# Minibinder substitutions against RsmD

The target is the 16S rRNA (guanine(966)-N(2))-methyltransferase RsmD from Erysipelotrichaceae.

Target sequence: MRIVAGKYRSRRIETRSSSKTRPTLDKVREAVFSSLGGSFQGGSFLDLYAGSGANGFEALSRGMERAVFVDSSAEASAVIRQNAASLGCIENCDIYCMKDTKALDLLKAEGRRFKVIYLDPPYAQQHNIQILNYIDENEMMNDHGVLVIESDAKDHFTQNYRHLKYLFDKEYGMTRMTYYRYEEKL

Starting binder sequence: NEEEKREKIEDFFIKLEALIGNLIILFSALAASTSSGEKRETIRQIFQVLEKIKPLFKELEKILAE

This is the structural model for those sequences.
């Protein structure tokens, strides 16, 4: 995988798995970050199911100040740390090796709020709805922040929450990307 | 060739759809904004996205002319 744009453009990211085609993933990541505005002026990014950390590193490359990477796999956390060191951005990374729910409890207790949250969980749609409710109820995003859900194309997330408002979604092959905007004001 | 041309056209639509997605986010933010400073900045960002659309269509014209 390669970083698509920003200060780390064309830099290589080490991965644990080679089963997915890299060109397809790079094109989808390019489209997602273009939809988010292409670049950022500070703020924090949450990659709640980080894997190799590709999304968080893309955000840092495009001007995010901090990226929080969560993955329950020790191997994934080691790869993320390795990639952060290689890119020279370890000081801008928070890396948590734990389950999503434990990480969310910790981040809530720290008072953390995010400009972008990226969700790519290996879980059923009902679990994703529980995560959305948690983030919404605990006000874990900046005003006008955007939450992105990567899911199976058959899964649809269209319901509004107190703060999270559905905007649109796009299908890329067997994958669906759903976009929510966070409204601090009710 | 025809296959290469088709891929370039598909790439164009992916890029256009991403810019449209960004506009949807920005218009939603504009509608929710209560500060004149926030509205002005959001409008500026909308114009920046619109400036990207014209060159994208010029690229499509070149592809179709091949």
């Amino acid at each position: 995988m390669r970083i698509v744009a920003g200060k780390y453009r064309s830099r290589r990211i080490e991965t644990r798995s080679s089963s997915k085609t890299r060109p397809t993933l790079d094109k989808v990541r390019e489209a997602v970050f273009s939809s988010l505005g292409g670049s950022f002026q500070g703020g924090s990014f949450l990659d709640l199911y980080a894997g190799s950390g590709a999304n968080g590193f893309e955000a840092l490359s495009r001007g995010m100040e901090r990226a929080v990477f969560v993955d329950s796999s020790a191997e994934a956390s080691a790869v993320i740390r390795q990639n952060a060191a290689s890119l020279g951005c370890i000081e801008n990374c928070d890396i948590y090796c734990m389950k999503d729910t434990k990480a969310l409890d910790l981040l809530k207790a720290e008072g953390r709020r995010f400009k972008v949250i990226y969700l790519d969980p290996p879980y059923a749609q009902q679990h994703n709805i529980q995560i959305l409710n948690y983030i919404d109820e605990n006000e874990m995003m900046n005003d006008h922040g955007v939450l992105v859900i990567e899911s199976d194309a058959k899964d649809h997330f269209t319901q509004n929450y107190r703060h999270l408002k559905y905007l649109f979604d796009k299908e890329y092959g067997m994958t669906r990307m759903t976009y929510y905007r966070y409204e601090e004001k009710l | 060739n025809e296959e290469e041309k088709r891929e370039k056209i598909e790439d164009f639509f992916i890029k256009l759809e991403a810019l449209i997605g960004n506009l949807i986010i920005l218009f939603s933010a504009l509608a929710a904004s209560t500060s004149s400073g926030e509205k002005r900045e959001t409008i500026r960002q909308i114009f920046q996205v619109l400036e990207k659309i014209k060159p994208l269509f010029k690229e499509l014209e070149k592809i179709l002319a091949e």

All structures and binding outcomes here are computed predictions, not measurements.

## Step 1

In N22→Q/F47→I/Q48→E, only binder N22 starts with a steady contact, lying against target S35 and hydrogen-bonding to its backbone. Introducing these substitutions decreases predicted affinity. Q22 touches target S35 and G37 without the hydrogen bond, perhaps because its amide reaches too far. A new salt bridge from binder E17 to target K170 does not compensate.

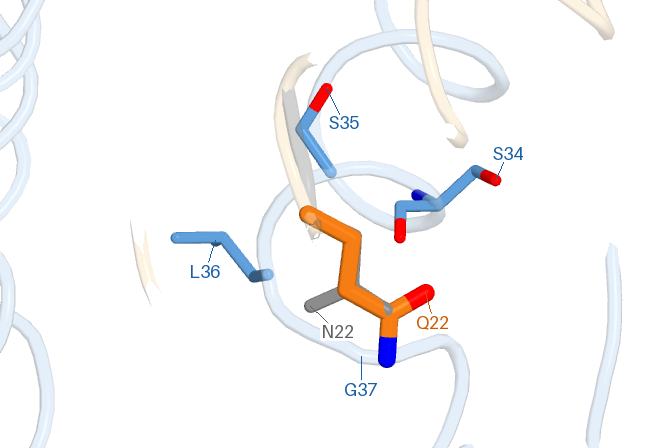
N22→Q near target S35 and G37, with the old side chain gray, the new one orange and target residues blue. These views use one predicted model apiece and draw its polar contacts as dashes; the discussion ignores those that don't recur across predictions.

## Step 2

The change is A18→R/L19→F. Binder A18 rests on target A31 and makes a backbone hydrogen bond to target S35, while binder L19 grazes target S34. The predicted hold becomes far looser. No reliable binding pose emerges; arginine may be too large for alanine's place, though F19 could contribute.

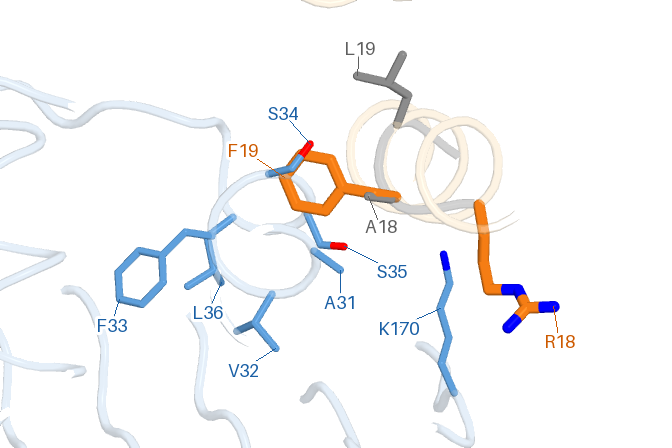
A18→R/L19→F overlaid on the earlier pose, near target A31, S34 and S35.

## Step 3

I14→M replaces a binder residue that only brushes target A31. Predicted binding is enhanced, and the substitution is kept. M14 reaches target K27, V28, A31 and Y172, suggesting that a flexible, unbranched side chain covers this patch better than isoleucine.

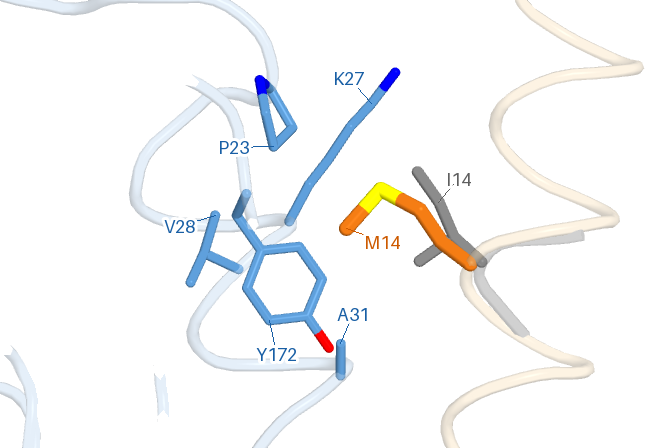
I14→M near target K27, V28, A31 and Y172.

## Step 4

E7→R reverses the charge of a binder residue with no lasting target contact. Engineered into the best design so far, it greatly loosens predicted binding. R7 has no lasting contact either, so contacts do not explain this. Repulsion from nearby target R22 and K27 is one possibility.

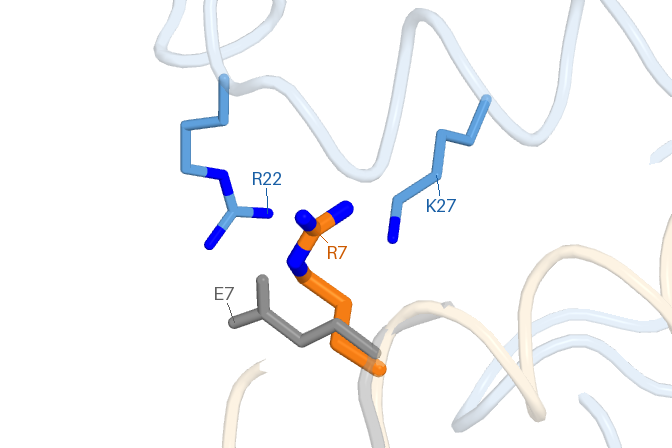
E7→R near target R22 and K27.

## Step 5

N22→F removes the binder amide that bonds to the backbone of target S35. Introducing it sharply decreases predicted affinity. F22 lies against target S35 and G37, but its ring cannot supply that hydrogen bond. As with glutamine, the missing bond is a likely cost.

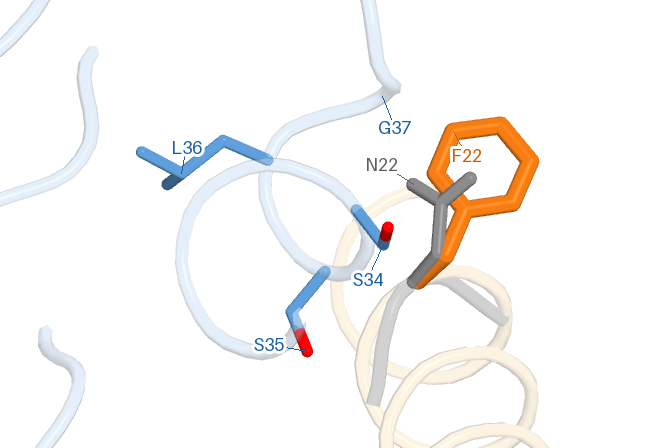
N22→F near target S35 and G37.

## Step 6

A31→E/S35→D/V49→T changes three binder residues without steady target contacts. The modelled hold becomes tighter, and all three are carried forward. The new residues also stay off the target, and binder A18 loses its packing against target S34. The contacts do not account for the gain, and no single substitution can be credited.

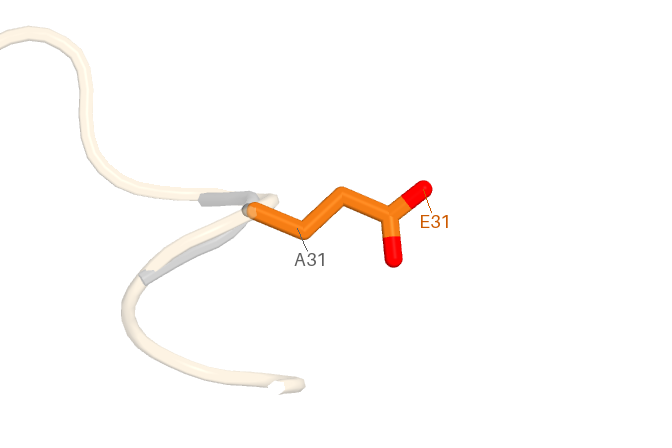
Binder A31→E, with no target residue close enough to draw.

## Step 7

In E17→K/S28→F, binder E17 initially grazes target K170, while binder S28 touches and hydrogen-bonds to target R181. Predicted binding is greatly diminished. The mutant has no dependable pose. Lysine may repel target K170, and phenylalanine lacks serine's hydroxyl, but these effects are not separated here.

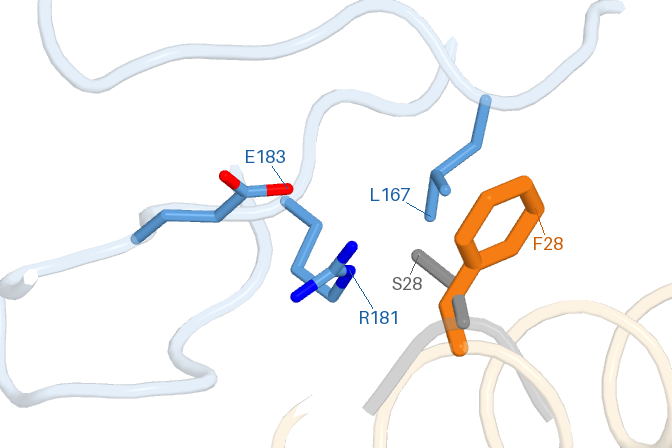
S28→F near target L167, R181 and E183.

## Step 8

A18→S/I25→E alters binder A18, which meets target A31 and S35, and binder I25, which sits on target V146, L167 and F168. Built into the best design so far, the pair greatly loosens computed binding. The binder cannot be placed with confidence, plausibly because burying a charge in that hydrophobic patch is costly. S18 may also matter.

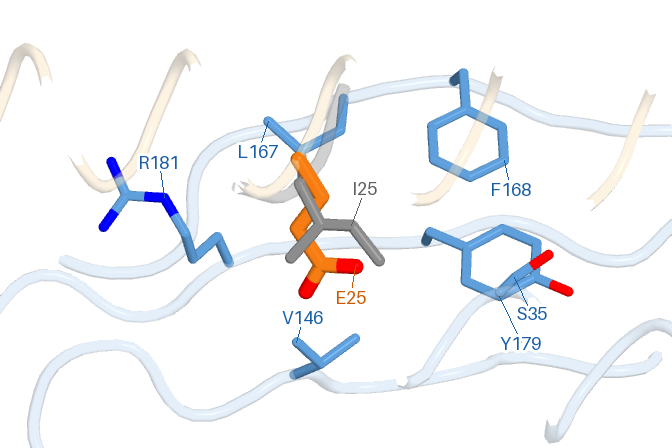
I25→E overlaid on the earlier pose, near target V146, L167 and F168.

## Step 9

I25→A/A32→E/T34→I shortens the binder residue on that same patch. Binder A32 lightly touches target H144, R181 and E183, and binder T34 brushes target K185. Introducing the set strongly decreases predicted affinity. The pose becomes uncertain. Lost hydrophobic packing at position 25 is a plausible cause, though it is not isolated.

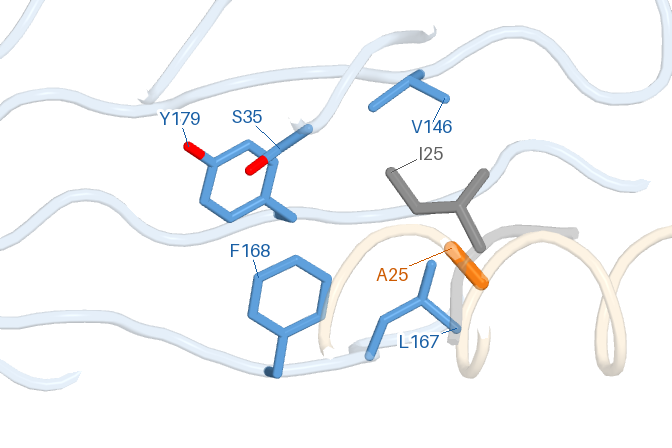
I25→A overlaid on the earlier pose, near target V146, L167 and F168.

## Step 10

The change is M14→I/A29→I/K39→R. Binder M14 covers target K27, V28, A31 and Y172, binder A29 meets target H144, and binder K39 has no steady partner. The predicted hold is about the same, and the set is not kept. I14 retains only target K27, I29 still meets H144, and binder S28 loses its backbone hydrogen bond to target R181. Since this undoes step 3, the other substitutions may offset the loss of methionine.

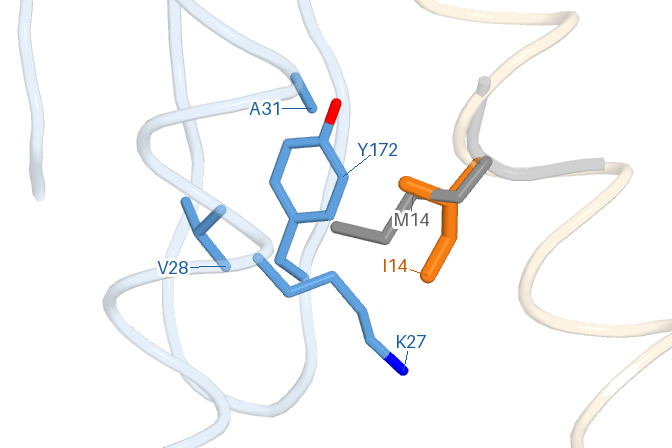
M14→I near target K27, V28, A31 and Y172.

## Step 11

D11→E/A32→L enlarges two binder residues with faint contacts: D11 to target K27, and A32 to target H144, R181 and E183. Modelled binding is greatly diminished. L32 now presses on those three residues, while E11 has no steady contact. Binder E38 loses its hydrogen bond to target H144, and binder S28 its backbone bond to R181, so leucine may be crowding this region.

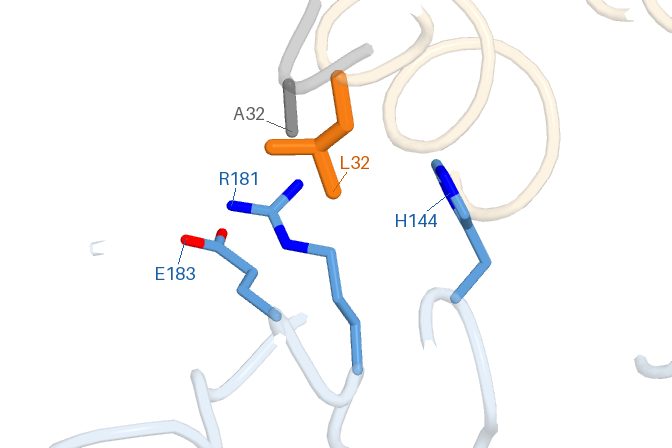
A32→L near target H144, R181 and E183.

## Step 12

S28→Y replaces the binder serine that hydrogen-bonds to target R181. Placed in the best design so far, it loosens predicted binding. Y28 lies against target L167 and R181 without hydrogen bonding, suggesting that a small polar group suits this site better than a ring.

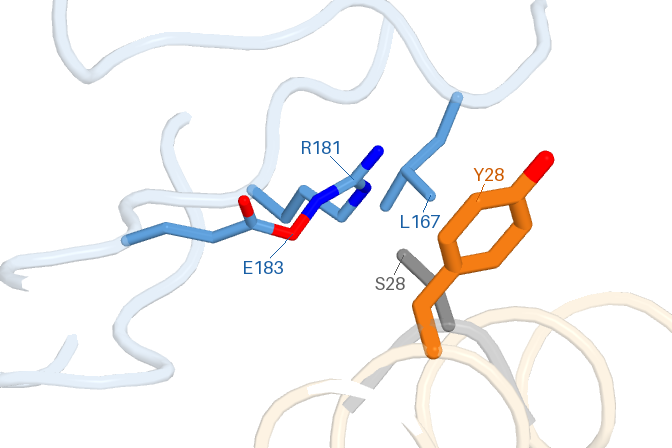
S28→Y near target L167, R181 and E183.

## Step 13

I25→F enlarges the binder residue on target V146, L167 and F168. Introducing it greatly decreases computed affinity. F25 keeps those partners and adds target S35, Y179 and R181. However, binder S28 loses its packing and backbone bond with R181, and binder A29 leaves target H144. The ring probably props the neighboring helical turn away from the target.

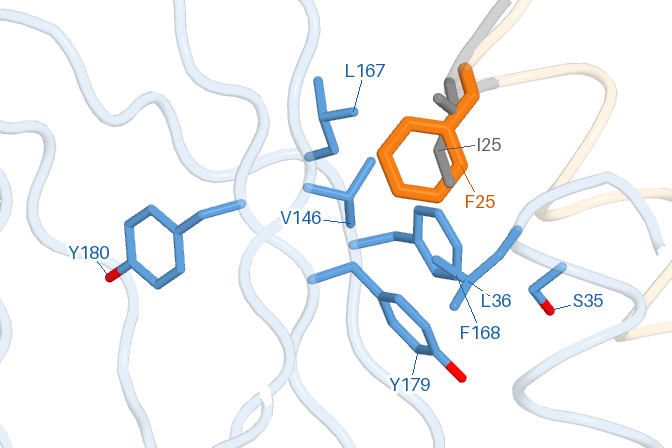
I25→F near target V146, L167, F168 and Y179.

## Step 14

In L19→I/N22→D/I24→M, the original binder residues respectively graze target S34, bond to target S35 and rest on target F168. The predicted hold becomes much looser. No convincing pose is found. Aspartate cannot donate a hydrogen bond as asparagine's amide can, which may matter alongside the other substitutions.

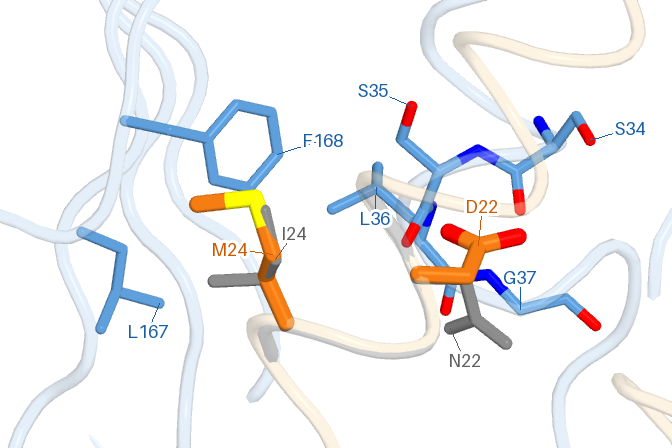
N22→D/I24→M overlaid on the earlier pose, near target S35 and F168.

## Step 15

M14→W/I24→K/A29→K changes binder M14 on its patch around target V28, binder I24 on target F168, and binder A29 on target H144. Predicted binding is diminished. W14 keeps target K27, V28 and Y172 but loses target A31. Both lysines retain the old partners, and binder I25 gains target L36. Tryptophan may fit less snugly, or the new charges may sit poorly against these rings.

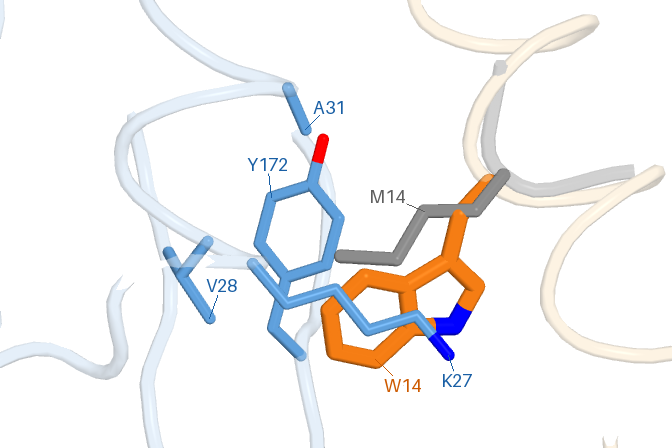
M14→W near target K27, V28, A31 and Y172.

## Step 16

A29→I/P55→A changes binder A29, which touches target H144, and binder P55, which has no steady contact. Engineered into the best design so far, the pair tightens predicted binding and is kept. I29 still meets H144, A55 stays off the target, and binder S28 loses its backbone bond to target R181. Isoleucine may cover the histidine better, consistent with step 10, and removing proline may steady the binder's second helix. Neither is tested alone.

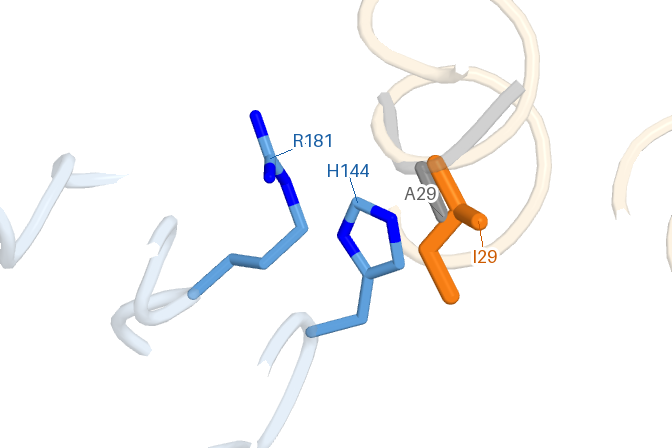
A29→I near target H144 and R181.

## Step 17

N22→F/I29→T/A32→H alters binder residues that respectively bond to target S35, rest on target H144, and brush target H144, R181 and E183. Introducing the set decreases predicted affinity. F22 touches target S35, L36 and G37 without a hydrogen bond, T29 keeps H144, and H32 meets E183. Binder A18 gains target S34, while binder I25 loses target L167. Step 5 makes F22 a likely contributor.

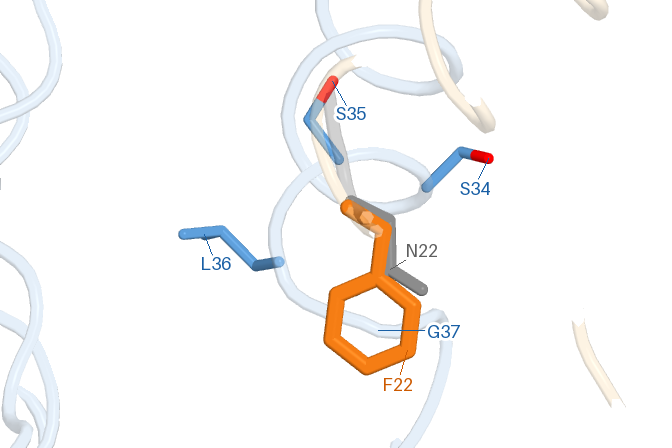
N22→F near target S35, L36 and G37.

## The resulting design

The best design overall comes from step 16 and carries I14→M/A29→I/A31→E/S35→D/V49→T/P55→A. It is predicted to bind far better than the start, with a confidently modelled interface.

Final binder sequence: NEEEKREKIEDFFMKLEALIGNLIILFSILEASTDSGEKRETIRQIFQTLEKIKALFKELEKILAE

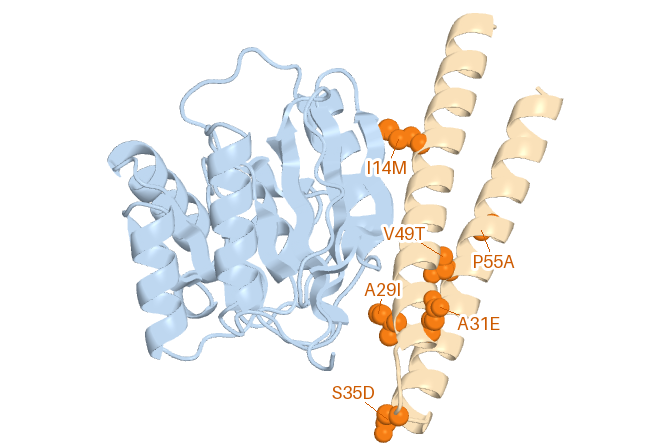
The final complex, with the target pale blue, the binder pale orange and side chains that differ from the start as orange spheres.

## What this target wants

The binder's first helix carries most of the interface. The predictions favor hydrophobic side chains of moderate size: methionine at 14 against target K27, V28 and Y172, and isoleucine at 25 against target V146, L167 and F168. With less direct evidence, they favor isoleucine at 24 and 29, on target F168 and H144 respectively, and a small alanine at 18 against target A31.

They also favor short hydrogen-bonding side chains: binder N22 for the backbone of target S35, and binder S28 for target R181. In the final model, binder E17 adds a salt bridge to target K170, and binder E38 a hydrogen bond to target H144.

On the binder, the predictions argue against aromatic rings at 22, 25 and 28 and arginine at 7. Combined substitutions also cast doubt on a charged or tiny residue at 25 and on bulk at 18 or 32. A larger side chain that touches more of the target can still lower predicted affinity, so added contacts need weighing against the hydrogen bonds and neighboring packing they displace.